# Fitting a minibinder to a putative quinol monooxygenase

The site on this target, a putative quinol monooxygenase from Zooshikella, mixes charged and nonpolar chemistry. Glutamates and lysines lie among isoleucines and leucines, across helices, strands and loops. Covering nonpolar side chains is generally favorable, while taking water away from a charge is costly unless a polar partner replaces it.

Target sequence: MKNIIVIAKVESLPEHLEYIQSELLKLVTASRQDTGVIKYDLHQNINNPCQFVFYEIWESEALLEEHEKQEHLKAFIKNTEQKLKSIEIEKLHKVEA

Starting binder, 92 residues: RTIRVRHRRGDVEIELEADDDDVYLTIRRDGRRRRGRVLSLRVVDDDDDDDDDPYVRVFAFVYLGNIGRLINLPFPREYRDEIEELEDLLDQ

Predicted complex (target, then binder):
């Protein structure tokens, strides 16, 4: 069973940057406790501080789906949805050389 | 109980519906149909008396295939209660 790579791009509205970064860091801490997570790292664009990228690795799609049901993810969306410019998530498989 | 709300805006039709214990968003444009499972749904209704907006804002986090997106959509205010029922279904 192949691991699932997740690239999640989140852009904050500028006036909410400090709040959004705080919420993103709380999401990292909680998500790293979810069953099936191998990697859950938050990154900030070096030229635009409002743009963030999660790099995630999950053991399986089923475990990623369980993560998607967790209260900490639901809380993150509820707390941030009116303060974000965008969220876009892609689920990927690694292409082996 | 079956809940379904539909709204056409320009050449785009948007539908939210309960299906079993899940909520789905369907987008139709130019004869093409995309349907995705909604992970999070919230209706935001500004109760400001100075606002005669016939719409409420609906925030939906939905997967359309392998792409998840946060979508911010206007819906007619008359559907607020139905959309709140869909929101409640997702909170179970």
């Amino acid at each position: 069973m192949k691991n699932i790579i997740v690239i999640a791009k989140v852009e904050s509205l500028p006036e909410h940057l400090e709040y959004i970064q705080s919420e993103l860091l709380k999401l990292v801490t909680a998500s790293r406790q979810d069953t099936g997570v191998i990697k859950y790292d938050l990154h900030q664009n070096i030229n635009n501080p409002c743009q963030f990228v999660f790099y995630e690795i999950w053991e399986s799609e089923a475990l990623l789906e369980e993560h998607e049901k967790q209260e900490h993810l639901k809380a993150f969306i509820k707390n941030t949805e009116q303060k974000l410019k965008s969220i876009e998530i892609e689920k990927l498989h690694k292409v082996e050389a | 109980r079956t809940i379904r709300v539909r709204h056409r805006r320009g050449d785009v039709e948007i539908e939210l519906e309960a299906d079993d214990d899940d909520v789905y968003l369907t987008i139709r444009r130019d004869g093409r149909r995309r349907r995705g499972r909604v992970l999070s749904l919230r209706v935001v209704d500004d109760d400001d008396d100075d606002d005669d907006d016939p719409y409420v804002r609906v925030f939906a986090f939905v997967y359309l295939g392998n792409i998840g997106r946060l979508i911010n959509l206007p819906f007619p205010r008359e559907y607020r209660d139905e959309i709140e029922e869909l929101e409640d279904l997702l909170d179970q």

All structures and changes in binding described here are computed, and none is measured at the bench. A script picks the replacements, and each trial applies them to the running best. The starting design has no reliably predicted position on the target.

## Trial 1: p.Arg42Lys

The replacement p.Arg42Lys, in the binder's fourth strand, is predicted to weaken binding. Lysine keeps the positive charge but trades the flat guanidinium group for an amine. Neither design settles into a dependable pose, so contacts cannot explain the loss. The starting design remains the running best.

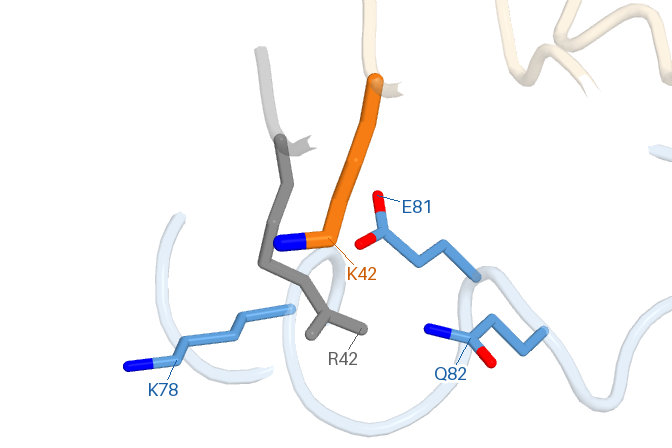
Binder replacement p.Arg42Lys, with the old side chain in gray, the new one in orange, and target Lys78, Glu81 and Gln82 in blue. In every panel, a dashed line is a polar contact in that particular model; the discussion ignores those that don't recur across predictions.

## Trial 2: p.Arg69Leu and p.Leu70Val

With p.Arg69Leu and p.Leu70Val in its sixth strand, the binder is predicted to bind worse. One replacement removes a charge and the other shortens a nonpolar side chain. Their effects cannot be separated, the placement is still uncertain, and both are dropped.

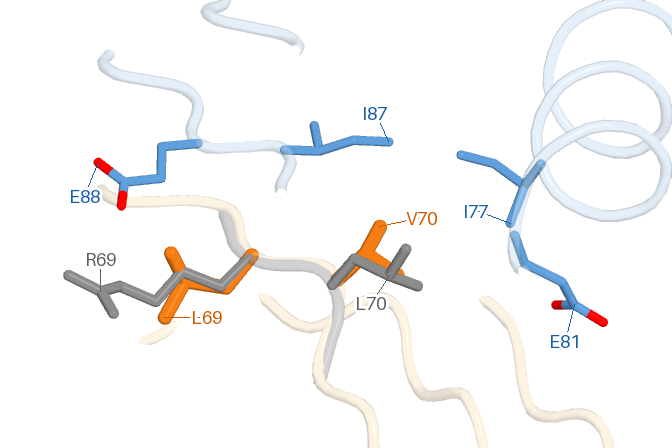
Replacements p.Arg69Leu and p.Leu70Val with target Ile77, Glu81, Ile87 and Glu88.

## Trial 3: p.Leu39Ala and p.Ile67Thr

Pairing p.Leu39Ala in the fourth strand with p.Ile67Thr in the sixth leaves predicted binding about the same. Both reduce nonpolar bulk, and no trustworthy pose emerges. They could be individually neutral or cancel each other; neither is kept.

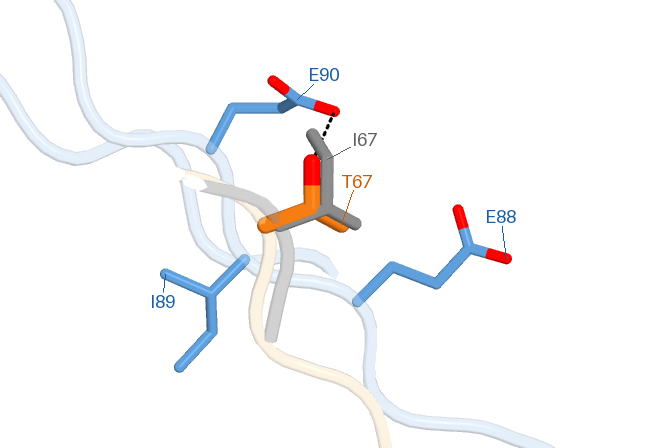
Replacement p.Ile67Thr with target Glu88, Ile89 and Glu90.

## Trial 4: p.Gly68Leu

In the sixth strand, p.Gly68Leu is expected to hurt binding. Leucine adds bulk where there was only a hydrogen and restricts the backbone. Either might matter, but the complex is too uncertain to tell. Glycine stays.

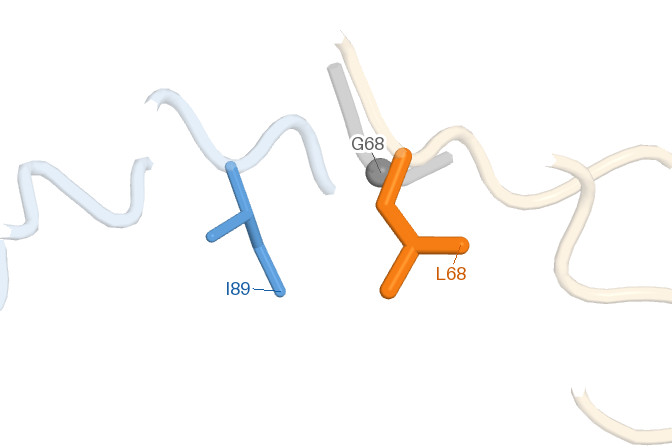
Replacement p.Gly68Leu with target Ile89.

## Trial 5: p.Asn66Lys

The loop replacement p.Asn66Lys is predicted to weaken binding. A short neutral amide between the binder's fifth and sixth strands becomes a long, positively charged side chain. There are no reliable contacts to interpret, and asparagine is retained.

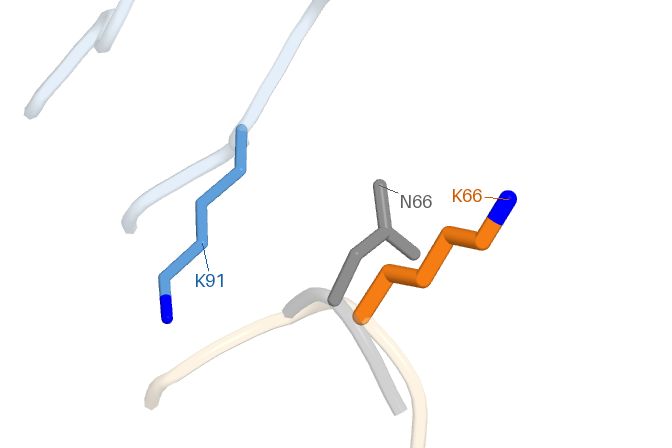
Replacement p.Asn66Lys with target Lys91.

## Trial 6: p.Arg42Glu

Reversing a fourth-strand charge with p.Arg42Glu makes little difference to predicted binding. The pose stays unresolved and the running best is unchanged. Since lysine fares worse here while glutamate is tolerated, charge alone seems a poor guide to this position.

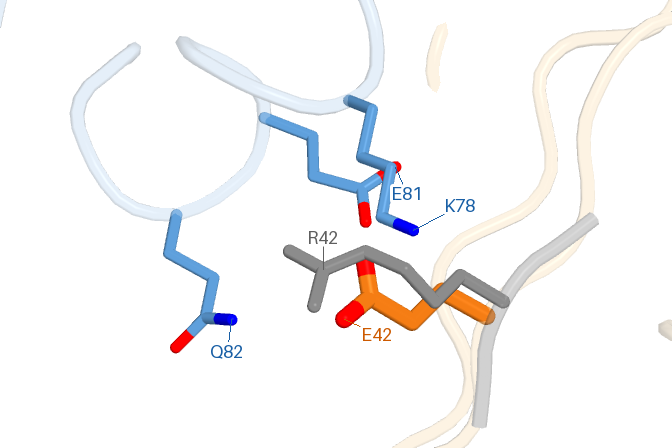
Replacement p.Arg42Glu with target Lys78, Glu81 and Gln82.

## Trial 7: p.Asn66Gln

The p.Asn66Gln variant is predicted to bind worse and is set aside. Glutamine preserves the amide but extends it by a methylene. Taken with the lysine result, this suggests that the loop prefers asparagine's length or turn geometry, although no dependable pose confirms it.

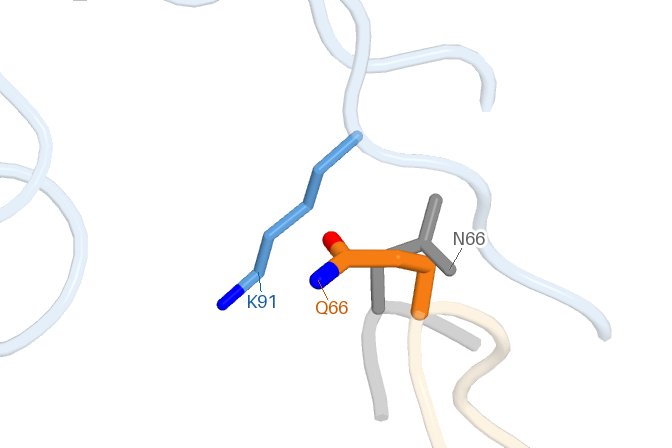
Replacement p.Asn66Gln with target Lys91.

## Trial 8: p.Gly68Val

Weaker binding is predicted for p.Gly68Val. Valine ordinarily suits a strand much better than glycine does, so strand preference is probably not what limits this position. The binder still lacks a clear placement, and the replacement is discarded.

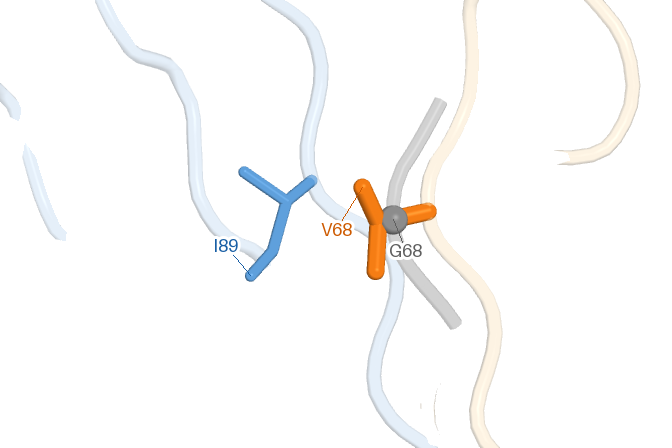
Replacement p.Gly68Val with target Ile89.

## Trial 9: p.Tyr63Ser

In the fifth strand, p.Tyr63Ser is expected to hurt binding. Serine keeps a hydroxyl but gives up the reach and packing surface of the ring. That is a plausible cost, though the uncertain pose cannot show it. Tyrosine stays.

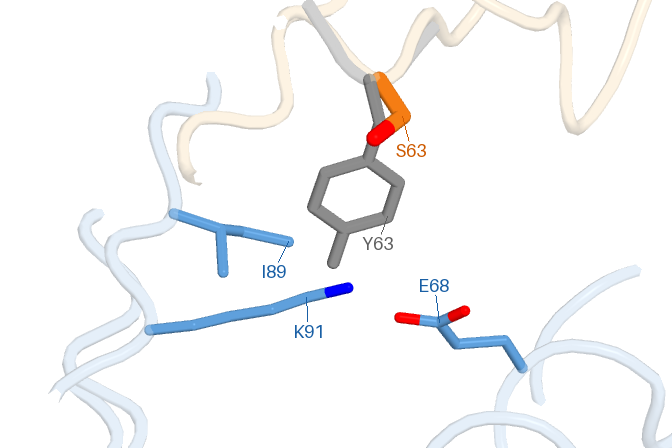
Replacement p.Tyr63Ser with target Glu68, Ile89 and Lys91.

## Trial 10: p.Gly68Trp

Introducing a large aromatic group with p.Gly68Trp is predicted to weaken binding, again without a settled pose. Leucine, valine and tryptophan all lose to glycine, which suggests a need for little bulk or for backbone freedom. The starting design is still the running best.

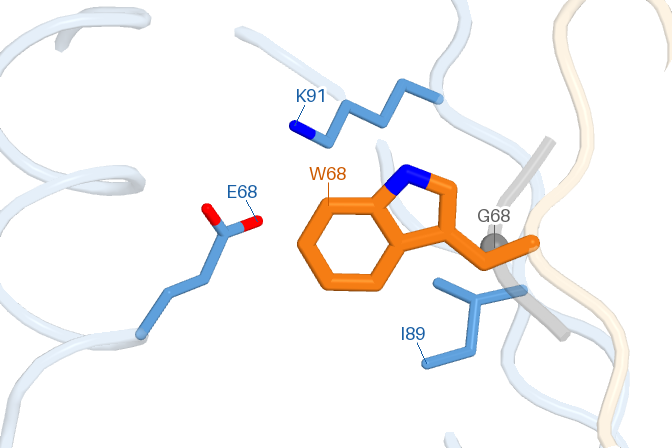
Replacement p.Gly68Trp with target Glu68, Ile89 and Lys91.

## Trial 11: p.Leu39Phe

With p.Leu39Phe, the design is predicted to bind about as well as before. A larger nonpolar side chain on the fourth strand does not resolve where the binder sits, and it is not carried forward.

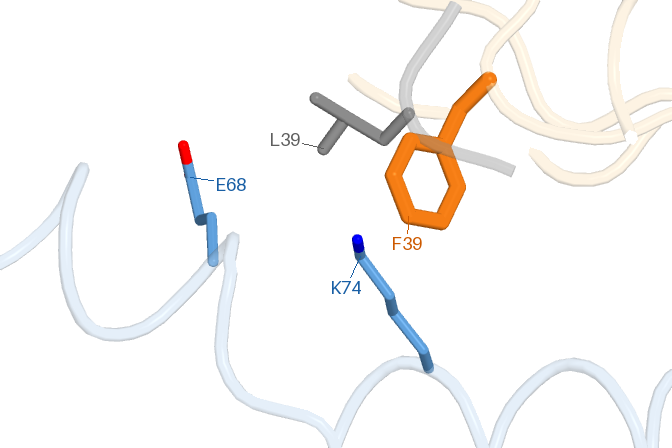
Replacement p.Leu39Phe with target Glu68 and Lys74.

## Trial 12: p.Leu39Thr

At the same position, p.Leu39Thr is predicted to strengthen binding and enters the running best. The binder now has an interpretable pose, yet its Thr39 makes no consistent contact with the target, so direct contacts do not explain the gain.

Threonine is polar and branched at its beta carbon, a shape that favors strands. It may steady the fourth strand in a way that leucine, phenylalanine and the alanine of trial 3 do not.

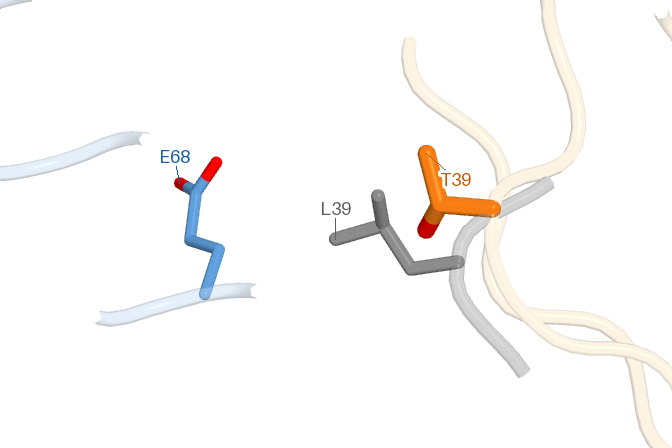
Replacement p.Leu39Thr with target Glu68.

## Trial 13: p.Ile67Arg and p.Leu90Val

Together, p.Ile67Arg in the sixth strand and p.Leu90Val in the binder's helix are expected to help binding, and both are kept. Binder Ile67 rests against target Glu88, whereas Arg67 lies against target Glu90. Binder position 90 has no persistent target contact before or after. Elsewhere, binder Arg42 loses its contact with target Lys78, ending a close approach of like charges.

Arginine plausibly suits this acidic target strand, and reduced repulsion may contribute. The trial does not isolate either replacement.

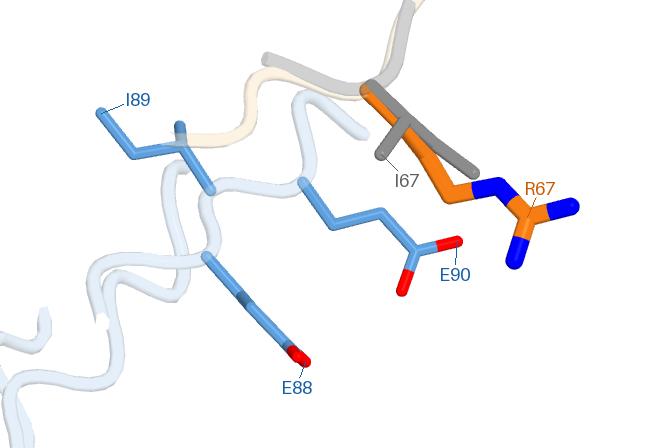
Replacement p.Ile67Arg with target Glu88, Ile89 and Glu90.

## Trial 14: p.Phe61Leu

The fifth-strand variant p.Phe61Leu is predicted to bind better and becomes the running best. Binder Phe61 touches target Ile87 and Ile89, while Leu61 keeps only Ile89. Binder Tyr63 now also packs against Ile89, but loses its hydrogen bond to target Glu68. A smaller side chain that is still substantially nonpolar may let the neighboring tyrosine fit against the target strand.

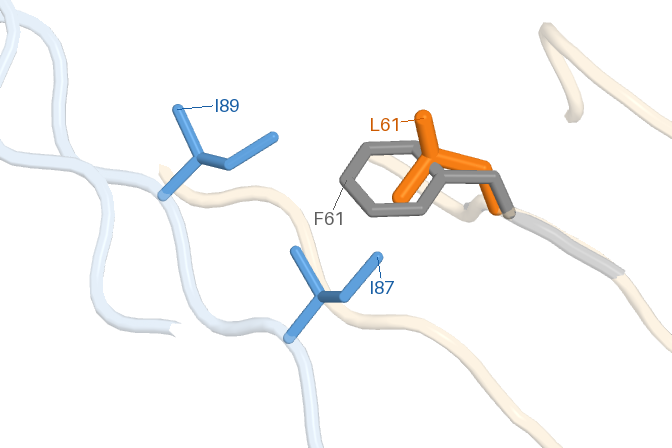
Replacement p.Phe61Leu with target Ile87 and Ile89.

## Trial 15: p.Thr2Arg and p.Arg42Val

Combining p.Thr2Arg, in a loop at the binder's amino terminus, with p.Arg42Val is predicted to strengthen binding. Position 2 makes no lasting target contact in either form. Binder Arg42 leans on target Glu81, whereas Val42 nestles against target Lys74, Ile77 and Lys78.

The binder also shifts on the target. Its Arg37 gains a salt bridge to target Glu65, and its Thr39 now hydrogen-bonds and packs with target Glu68. Binder Phe59 parts from target Gln82, and binder Leu70 from target Glu81.

Valine may suit the patch formed by isoleucine and the lysines' hydrocarbon stems better than arginine, lysine or glutamate does. With paired replacements and a changed pose, however, it cannot take sole credit. Both carry forward.

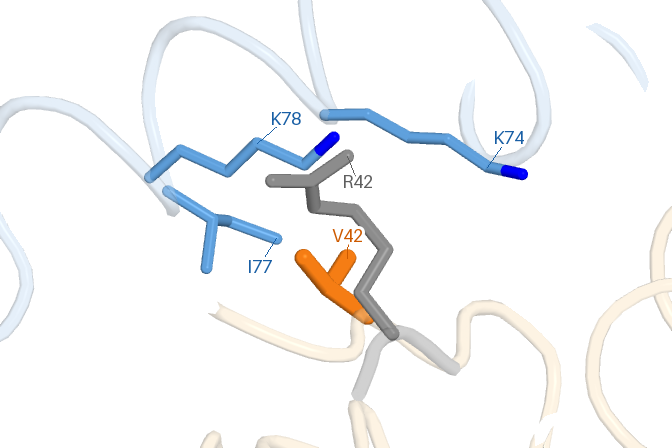
Replacement p.Arg42Val, with the old binder laid onto the new pose, and target Lys74, Ile77 and Lys78.

## Trial 16: p.Leu61Ala

Trimming a fifth-strand side chain with p.Leu61Ala is predicted to weaken binding greatly. In the running best, binder Leu61 sits against target Glu68 and Ile89; with alanine, the binder can no longer be placed reliably. Leucine outperforms both phenylalanine and alanine, which suggests a space best filled by a medium-sized nonpolar group. It is retained.

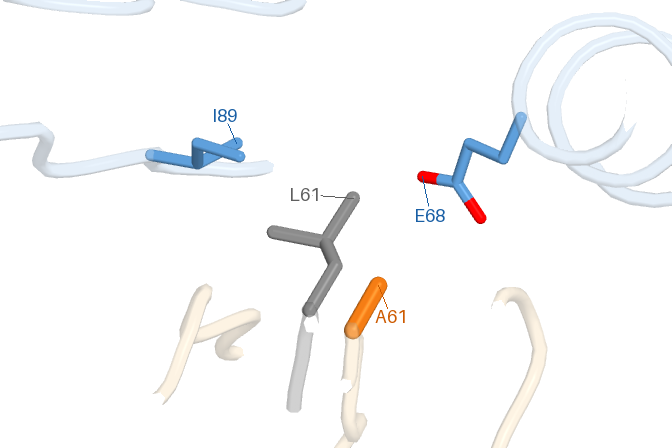
Replacement p.Leu61Ala with target Glu68 and Ile89.

## Trial 17: p.Phe59Gly

Removing a fifth-strand side chain with p.Phe59Gly is expected to help binding, and the change joins the running best. Binder Phe59 lies against target Ile77 and Glu81, while Gly59 only grazes Ile77. Binder Asn72 gains contact with Glu81. The ring may have obstructed a better fit for its neighbors, though the contacts explain this result only in part.

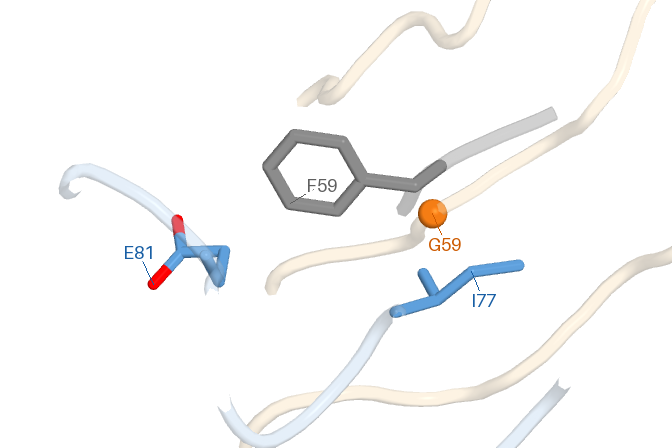
Replacement p.Phe59Gly with target Ile77 and Glu81.

## Trial 18: p.Arg67Pro

The sixth-strand variant p.Arg67Pro is predicted to bind far worse and is rejected. Binder Arg67 by now forms a salt bridge with target Glu90, which proline exchanges for packing along target Glu88, Ile89 and Glu90. Binder Asn66 gains a hydrogen bond to Glu90 but loses its backbone pairing and packing with target Lys91. Binder Tyr63 also stops packing against target Glu68.

Proline has no charge or backbone amide hydrogen, and its ring fits poorly in a regular strand. The likely cost is the lost salt bridge together with distorted strand pairing, which the added packing does not offset.

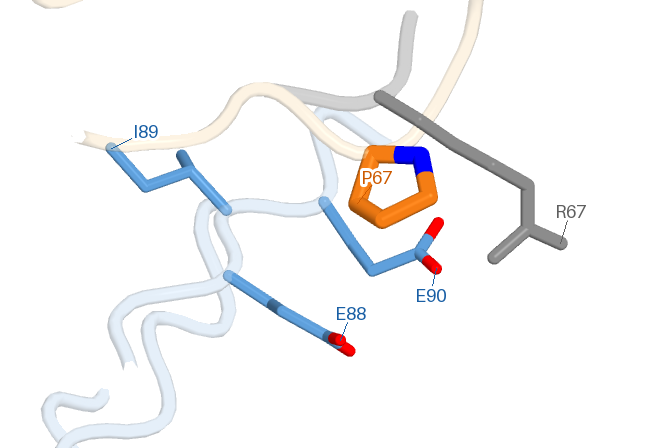
Replacement p.Arg67Pro with target Glu88, Ile89 and Glu90.

## The resulting design

The overall best comes from trial 17. It carries p.Thr2Arg, p.Leu39Thr, p.Arg42Val, p.Phe59Gly, p.Phe61Leu, p.Ile67Arg and p.Leu90Val. It is predicted to bind far better than the starting design, and its interface is modelled with confidence.

Final sequence: RRIRVRHRRGDVEIELEADDDDVYLTIRRDGRRRRGRVTSLVVVDDDDDDDDDPYVRVGALVYLGNRGRLINLPFPREYRDEIEELEDLVDQ

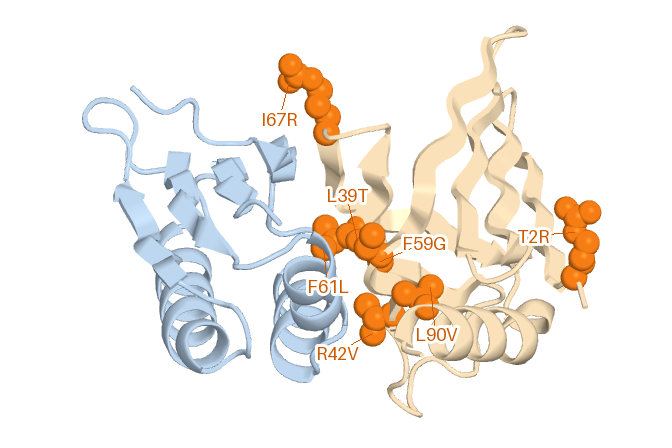
The whole final complex, with the target in pale blue, the binder in pale orange, and side chains that differ from the start as orange spheres.

## What this target wants from a binder

The predictions favor a binder that pairs its backbone with the target's strand. Binder Asn66, Gly68 and Leu70 make backbone hydrogen bonds with target Lys91, Ile89 and Ile87, respectively. Asparagine at 66 and glycine at 68 beat every alternative tried, although those comparisons precede any reliable pose.

Beside this pairing, they favor nonpolar side chains of moderate size: binder Leu61 on target Ile89, Leu70 on target Ile77 and Ile87, and Val42 on target Lys74 and Ile77. Binder Tyr63 spreads its ring over target Ile89 and Lys91 and, like binder Thr39, hydrogen-bonds to target Glu68.

The surrounding charges meet opposite charges in the model. Binder Arg37, Arg57, Arg67 and Arg69 form salt bridges with target Glu65, Glu81, Glu90 and Glu88, respectively, while binder Glu87 and Asp91 pair with target Lys74. Most of these pairs are not tested individually.

The predictions argue against proline at binder position 67, bulk at 68, longer side chains at 66, serine at 63, and either alanine or phenylalanine at 61. At 59 they prefer glycine to phenylalanine, so a side chain that touches more of this target is not always the one to keep.